Engineer: How does a nanobody grip a mostly helical surface where acidic and basic side chains crowd around a few hydrophobic ones? That is the problem at this site on the regulatory protein RecX from Pasteurellaceae.

The target, possibly one domain of the protein: MGFLDGLGKLAGAAMNEIKEAGERSKVYKQEMLDKSDYELARIFKRDNSLSPIRAGAALQELKSRGYNQDEIKEMVRNA

The starting nanobody: QVQLQESGGGLVQAGGSLRLSCAASGSTFIISYMGWYRQAPGKLRELVAAIRSNGRINYADSVKGRFTISRDNAKNTVYLQMNSLKAEDTAVYYCNAHDGWSPDGNPYWGQGTQVTVSS

Structure prediction before any mutation:
């Protein structure tokens, strides 16, 4: 097993991780459509370090609802 | 209980126009958020346009300049004027609303109205 073979395996593993993260993001984005503004802010506050993809989906939904960054910051502080 | 009733969907030729309406009933006050999402077969539901009671509007990039959202607060009714329709606008359009900040303020959804754009 040469150096180039090891690089191929590392690139393949990284691509699988990117693909799986993309699939989780899609599932989370659909989940967020049914959440209240409060629960979205709560999810972002709780999950930011433990589940960044889920927290990111909550943030994206708040942006899609027309809140700007300052409004979202305040919502998260109050959640 | 808030109930949402969509109307105005149908079959329209490319380049044509449709006006969607969504009336909310069962609320004694102005609903803070009303909007439209759409879902094409095999795709995820996505934002089209939203309008809040404070007048702030948000559009998906794919519809900017072609679609206009407005609301009549006295009727708790939201409208979507859809101009210059394209085949990719074909979807079920869902009205969406919720009553501001609370744990119980989950979004309400209509049953959806089909918009089909033919060439």
């Amino acid at each position: 097993m040469g150096f180039l073979d090891g690089l191929g395996k590392l690139a393949g593993a990284a691509m699988n991780e990117i693909k799986e993260a993309g699939e989780r993001s899609k599932v989370y984005k659909q989940e967020m459509l049914d959440k209240s503004d409060y629960e979205l802010a709560r999810i972002f506050k709780r999950d930011n370090s433990l589940s960044p993809i889920r927290a990111g989906a909550a943030l994206q939904e708040l942006k899609s609802r027309g809140y700007n960054q300052d409004e979202i910051k305040e919502m998260v502080r109050n959640a | 209980q808030v109930q949402l009733q969509e109307s105005g969907g149908g079959l329209v030729q490319a380049g044509g126009s449709l006006r969607l309406s969504c009336a909310a009933s069962g609320s004694t006050f102005i609903i803070s958020y009303m909007g439209w999402y759409r879902q094409a077969p095999g795709k995820l539901r996505e934002l089209v346009a939203a309008i809040r009671s404070n007048g702030r509007i948000n559009y998906a990039d794919s519809v900017k300049g072609r679609f206009t959202i407005s609301r009549d607060n006295a009727k708790n009714t939201v409208y979507l004027q859809m101009n210059s329709l394209k085949a990719e606008d074909t979807a079920v359009y869902y009205c969406n609303a919720h009553d501001g900040w609370s744990p119980d303020g989950n979004p309400y959804w209509g049953q959806g109205t089909q918009v089909t754009v033919s060439s």

Analyst: Every structure and outcome here is a computed prediction, with no binding measured. Numbering is sequential along each chain, not by an antibody scheme. Initially the binder's framework lies against target Leu33 and its neighbours, CDR2 reaches target Glu71, and CDR3 covers target Asp34 and Tyr38.

Engineer: Binder Tyr33 in CDR1 rests on target Arg65, while binder His98 in CDR3 grazes target Asp37, Arg65 and Tyr67. Does Tyr33Gln with His98Thr enhance predicted affinity?

Analyst: Yes, and this variant becomes the incumbent. Gln33 keeps the contact with target Arg65, which binder Ala50 now joins, and Thr98 brushes target Asp37 and Arg65. Smaller side chains may let the surfaces settle together, though this pair alone cannot apportion credit.

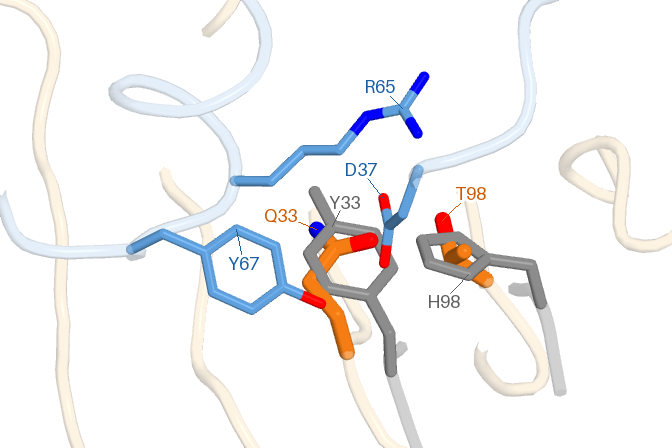
His98Thr and Tyr33Gln near target Asp37, Arg65 and Tyr67, with old side chains gray, new ones orange and target residues blue. The close-ups each come from a single predicted structure, whose polar contacts are dashed; the text counts only contacts that most of the models share.

Engineer: Binder Arg56 lies against target Gly66 and Asn68 and forms a salt bridge with Glu71; binder Asn106 skims target Asp34, Lys35 and Ser36. How does Arg56Thr with Asn106His alter recognition?

Analyst: Predicted recognition worsens. Both new residues make only glancing contact, and binder Trp101 leaves target Ala79. The lost salt bridge is a plausible cause, but two things change together.

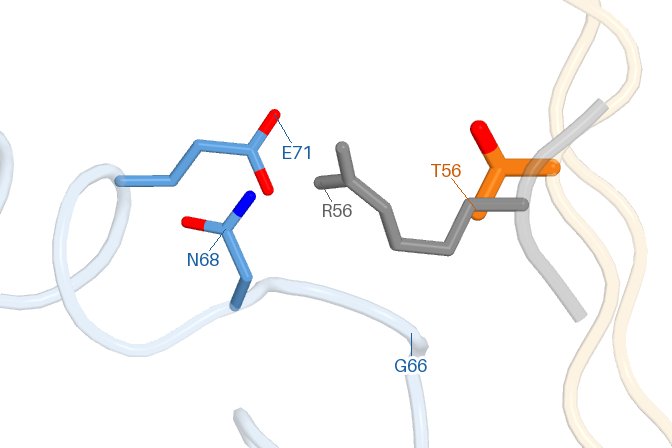
Arg56Thr beside target Gly66, Asn68 and Glu71.

Engineer: Binder Pro103 in CDR3 sits against target Tyr38. Does Pro103Asp favour or disfavour binding?

Analyst: It disfavours predicted binding. Asp103 still meets that tyrosine, but binder Arg52 loses its salt bridge to target Glu71, and binder Ser102 its backbone hydrogen bond to target Ser36. A rigid, nonpolar ring probably suits the aromatic neighbour better than a carboxylate.

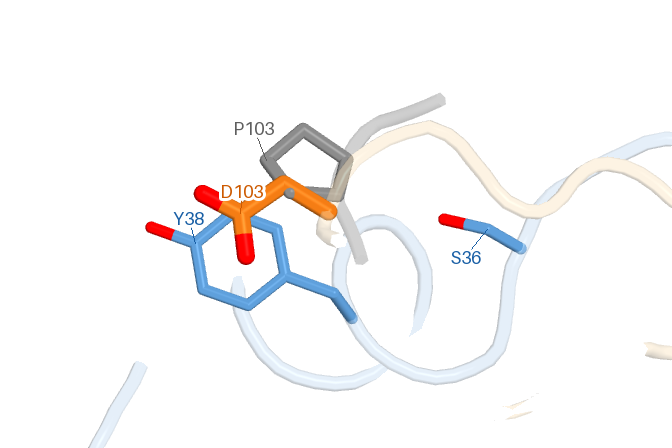
Pro103Asp beside target Ser36 and Tyr38.

Engineer: Binder Pro107, also in CDR3, contacts target Asp34 and Lys35. Would Pro107Glu help or hurt?

Analyst: It is predicted to hurt badly. No reliable pose emerges, so repulsion from target Asp34 is only a guess.

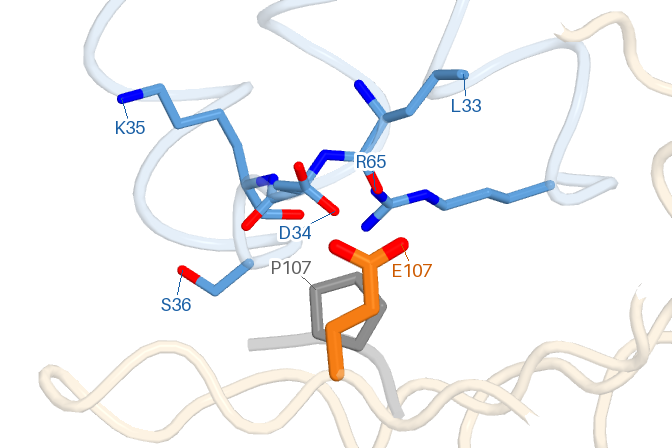
Pro107Glu laid onto the earlier pose, with target Leu33, Asp34, Lys35, Ser36 and Arg65.

Engineer: Binder Arg52 in CDR2 lies on target Gly66 and Tyr67 and pairs with Glu71. Does Arg52Ile impair binding?

Analyst: No, predicted binding is about the same, and the incumbent stays. Ile52 keeps the packing without the salt bridge, suggesting that this charge is dispensable.

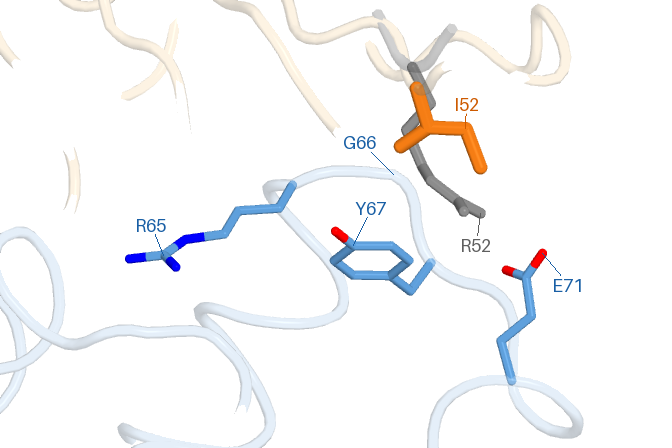
Arg52Ile beside target Arg65, Gly66, Tyr67 and Glu71.

Engineer: Is Arg56Thr alone bad news, given that arginine's contacts with target Gly66, Asn68 and Glu71?

Analyst: Yes, predicted binding suffers. The variant cannot be placed with confidence, but threonine presumably lacks the reach and charge to engage target Glu71.

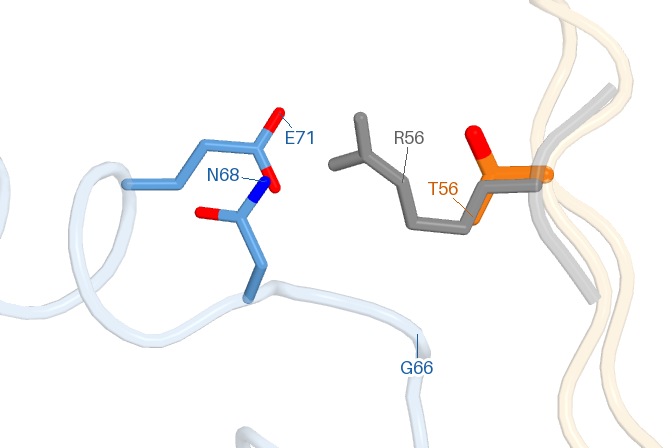
Arg56Thr with target Gly66, Asn68 and Glu71.

Engineer: Arg56Lys changes that same arginine, and Trp101Leu replaces a CDR3 ring spanning target Asp37, Tyr38, Ala41, Met75, Asn78 and Ala79. Does the pair enhance affinity?

Analyst: No, predicted affinity is greatly diminished, with no dependable pose. Lysine keeps the charge but offers fewer hydrogen bonds, and leucine covers less surface; either or both could be responsible.

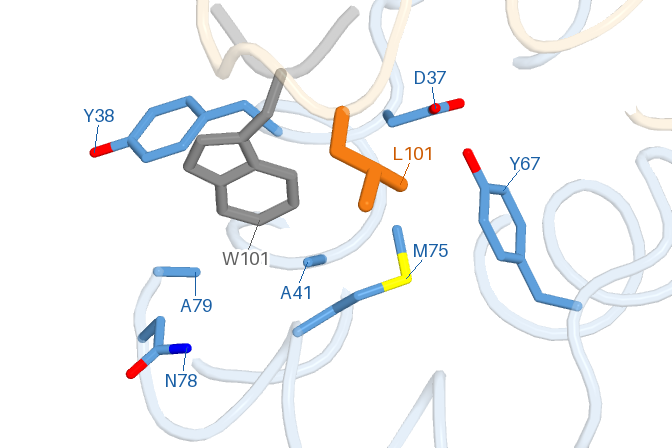
Trp101Leu laid onto the earlier pose, with target residues including Asp37, Tyr38 and Met75.

Engineer: How does Pro107Gln, replacing the proline against target Asp34 and Lys35, alter recognition?

Analyst: Modelled recognition worsens sharply, and the pose is uncertain. Glutamine is neutral, so charge repulsion cannot explain both this and the glutamate result. Perhaps the position dislikes polar side chains, or the loop relies on proline's shape.

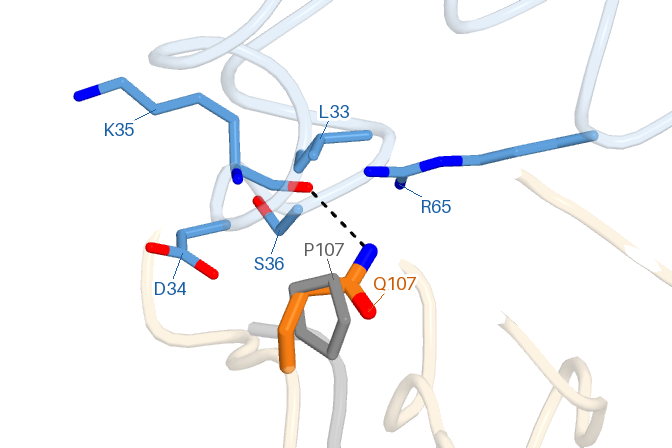
Pro107Gln near target Leu33, Asp34, Lys35, Ser36 and Arg65.

Engineer: Binder Gln33 leans on target Arg65. Does Gln33Asn favour or disfavour binding?

Analyst: Neither, by prediction, so Gln33 stays. The shorter amide scarcely reaches the arginine, which suggests that this contact contributes little.

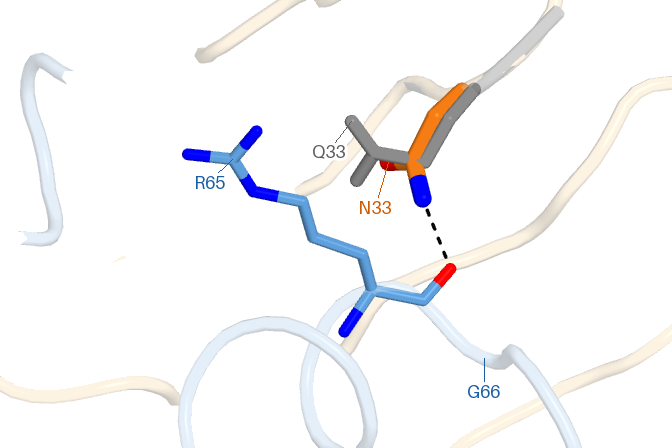
Gln33Asn beside target Arg65 and Gly66.

Engineer: Binder Thr98 lightly touches target Asp37 and Arg65. Would the reversion Thr98His help or hurt?

Analyst: It hurts the predicted interaction. Histidine presses on target Arg65, while binder Arg52 loses contact with target Gly66. This isolates a benefit of threonine, possibly because a bulkier ring disturbs the neighbouring fit.

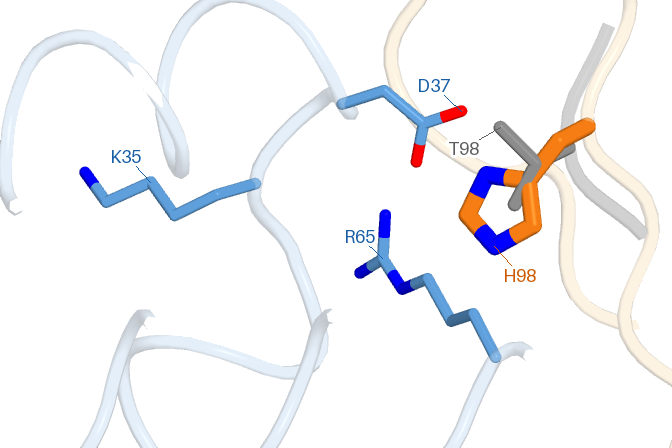
Thr98His near target Lys35, Asp37 and Arg65.

Engineer: Binder Arg56 pairs with target Glu71, and binder Pro103 meets target Tyr38. Does Arg56Lys with Pro103Ala impair binding?

Analyst: Yes, predicted binding is severely impaired, and no trustworthy pose remains. Both variants containing Lys56 fare badly, but neither separates it from its companion mutation.

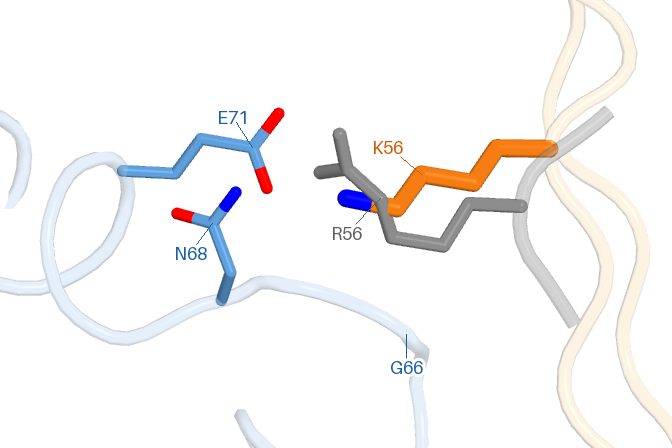
Arg56Lys beside target Gly66, Asn68 and Glu71.

Engineer: Binder Ala50 in CDR2 nestles against target Arg65. Is Ala50Asp bad news?

Analyst: Yes, predicted binding suffers heavily despite the nearby positive charge. The geometry is unresolved, but a snug space may not accommodate a carboxylate or repay the cost of stripping away its water.

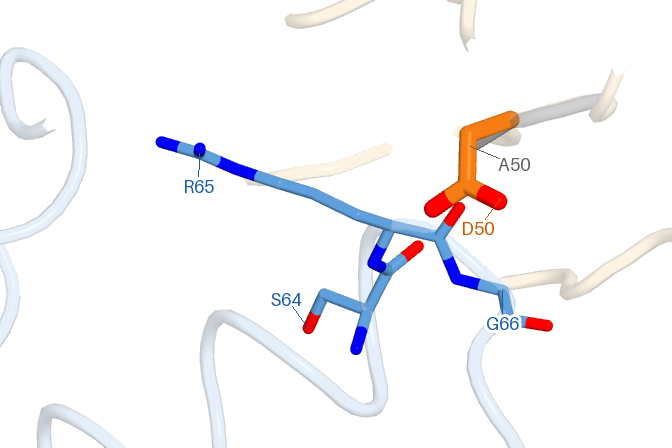
Ala50Asp laid onto the earlier pose, with target Ser64, Arg65 and Gly66.

Engineer: Binder Asn54 in CDR2 only grazes target Glu71. Does Asn54Gly enhance affinity?

Analyst: No, computed affinity is diminished. Gly54 has no lasting contact, and binder Ala50 leaves target Arg65, although binder Arg52 gains a hydrogen bond to target Tyr67. Glycine may loosen the loop.

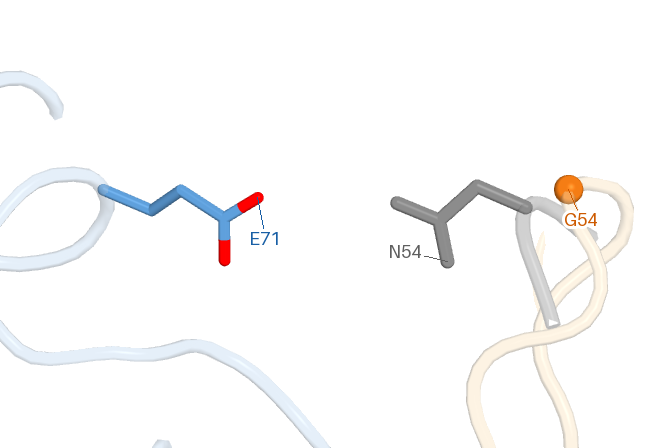
Asn54Gly near target Glu71.

Engineer: Binder Ala50 touches target Arg65, and binder Asn58 hydrogen-bonds to the backbone of target Lys63 and Ser64. How does Ala50Val with Asn58Met alter recognition?

Analyst: Predicted recognition worsens, with no clear placement. Valine may crowd the site, and methionine cannot reproduce the amide's hydrogen bonds, but their effects are not separated.

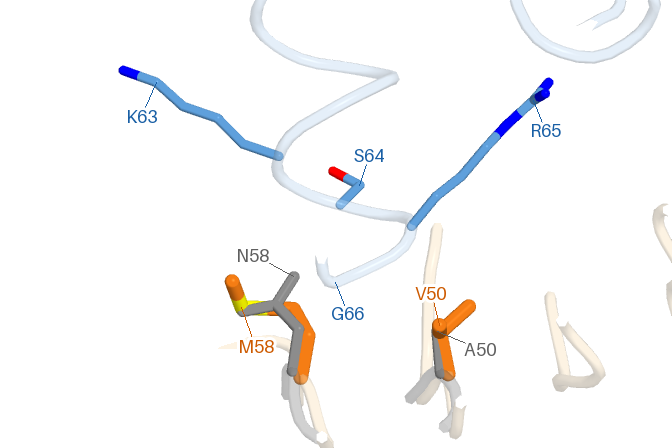
Asn58Met and Ala50Val near target Lys63, Ser64, Arg65 and Gly66.

Engineer: Does Pro107Leu, at the contact with target Asp34 and Lys35, favour or disfavour binding?

Analyst: It strongly favours predicted binding and joins the incumbent. Leu107 rests on target Asp34, and binder Thr98 now packs against and hydrogen-bonds to target Asp37. Binder Trp101 loses target Ala41, and binder Ser102 its bond to target Ser36. Proline is evidently not required. Given glutamate and glutamine, nonpolar character seems to matter, with leucine perhaps reseating CDR3.

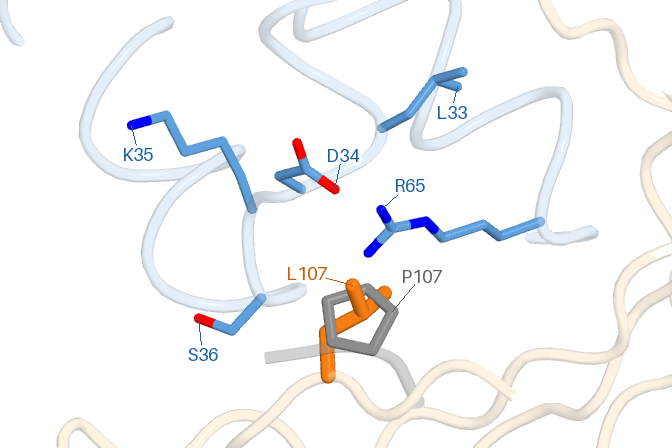
Pro107Leu near target Leu33, Asp34, Lys35, Ser36 and Arg65.

Engineer: Binder Trp101 now lies on target Met75, and binder Asn106 brushes target Ser36. Would Trp101Val with Asn106Arg help or hurt?

Analyst: Neither, really, in the prediction, so the incumbent stands. Both replacements keep those contacts. The large ring appears unnecessary in this setting, unless the arginine compensates for its loss.

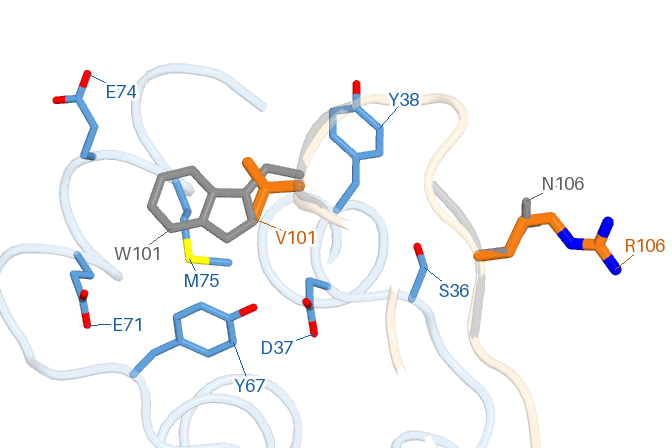
Trp101Val and Asn106Arg with target residues including Ser36, Tyr67 and Met75.

Engineer: Binder Arg52 still covers target Gly66 and Tyr67 and bridges to Glu71. Does Arg52Val impair binding?

Analyst: No, it improves predicted binding and is carried forward. Val52 keeps the packing without the bridge. Target Tyr67 gains contact with binder Gln33 and trades a hydrogen bond with binder Ser32 for one with binder Thr98. Compact valine may let that tyrosine settle better. Isoleucine's neutral result comes from a design without Leu107, so size may not be the whole difference.

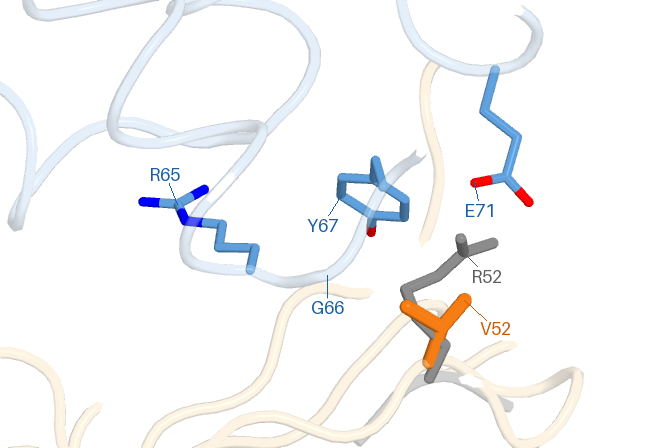
Arg52Val beside target Arg65, Gly66, Tyr67 and Glu71.

Engineer: Binder Phe29 in CDR1 has no persistent target contact, and binder Gly105 in CDR3 skims target Ser36. Is Phe29Ser with Gly105Ser bad news?

Analyst: It is neutral news for predicted binding, and neither is kept. Contacts stay as they are, consistent with peripheral positions.

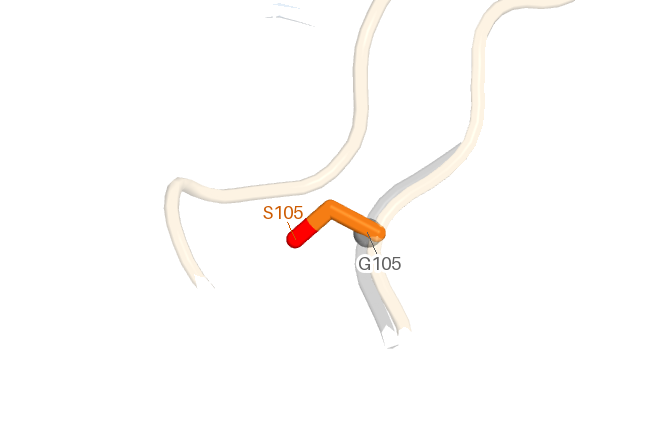
Gly105Ser, with no target residue close enough to draw.

Engineer: Binder Ile31 in CDR1 also lacks a stable contact. Does Ile31Pro enhance affinity?

Analyst: No, predicted affinity is comparable, and Ile31 stays. Proline makes no regular contact either. Binder Ser32 gains hydrogen bonds to target Asp37 and Tyr67, and the contacts do not explain why these bring no benefit.

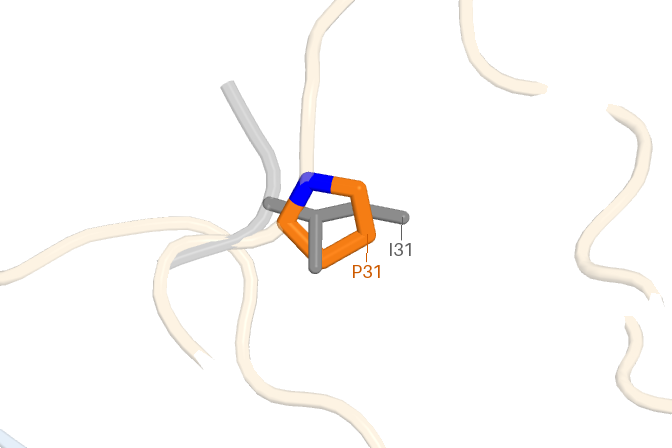
Ile31Pro, with no target residue within drawing range.

Engineer: Which design is best overall?

Analyst: The one carrying Tyr33Gln, Arg52Val, His98Thr and Pro107Leu. It is predicted to bind far better than the start, with a confidently modelled interface.

Its sequence: QVQLQESGGGLVQAGGSLRLSCAASGSTFIISQMGWYRQAPGKLRELVAAIVSNGRINYADSVKGRFTISRDNAKNTVYLQMNSLKAEDTAVYYCNATDGWSPDGNLYWGQGTQVTVSS

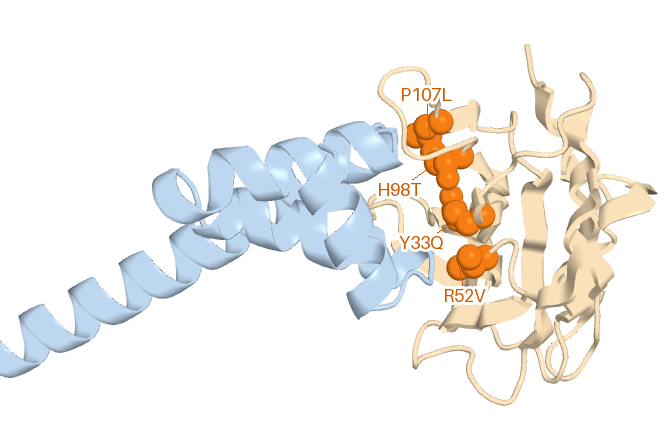
The whole final complex, target pale blue and binder pale orange, with side chains that differ from the start as orange spheres.

Engineer: What does this target want from a binder?

Analyst: The predictions favour nonpolar or compact side chains at several close contacts: binder Leu107 against target Asp34 and Lys35, binder Val52 on target Gly66 and Tyr67, binder Ala50 against target Arg65, and binder Pro103 on target Tyr38. They favour polar groups with specific partners: binder Thr98 bonding to target Asp37 and Tyr67, and binder Arg56 and Asn54 engaging target Glu71.

Binder Asn58 bonds to the backbone of target Ser64, and binder Trp101 covers target Met75, though neither is mutated alone. The binder's framework residues Tyr37, Leu44, Arg45, Leu47 and Trp109 supply the contacts around target Gln30, Leu33 and Ser64, with alternatives unexplored.

In the binder, the predictions argue against glutamate or glutamine at 107, aspartate at 50 or 103, histidine at 98, glycine at 54, and giving up Arg56. Even on this highly charged surface, a nearby opposite charge is not enough reason to add one.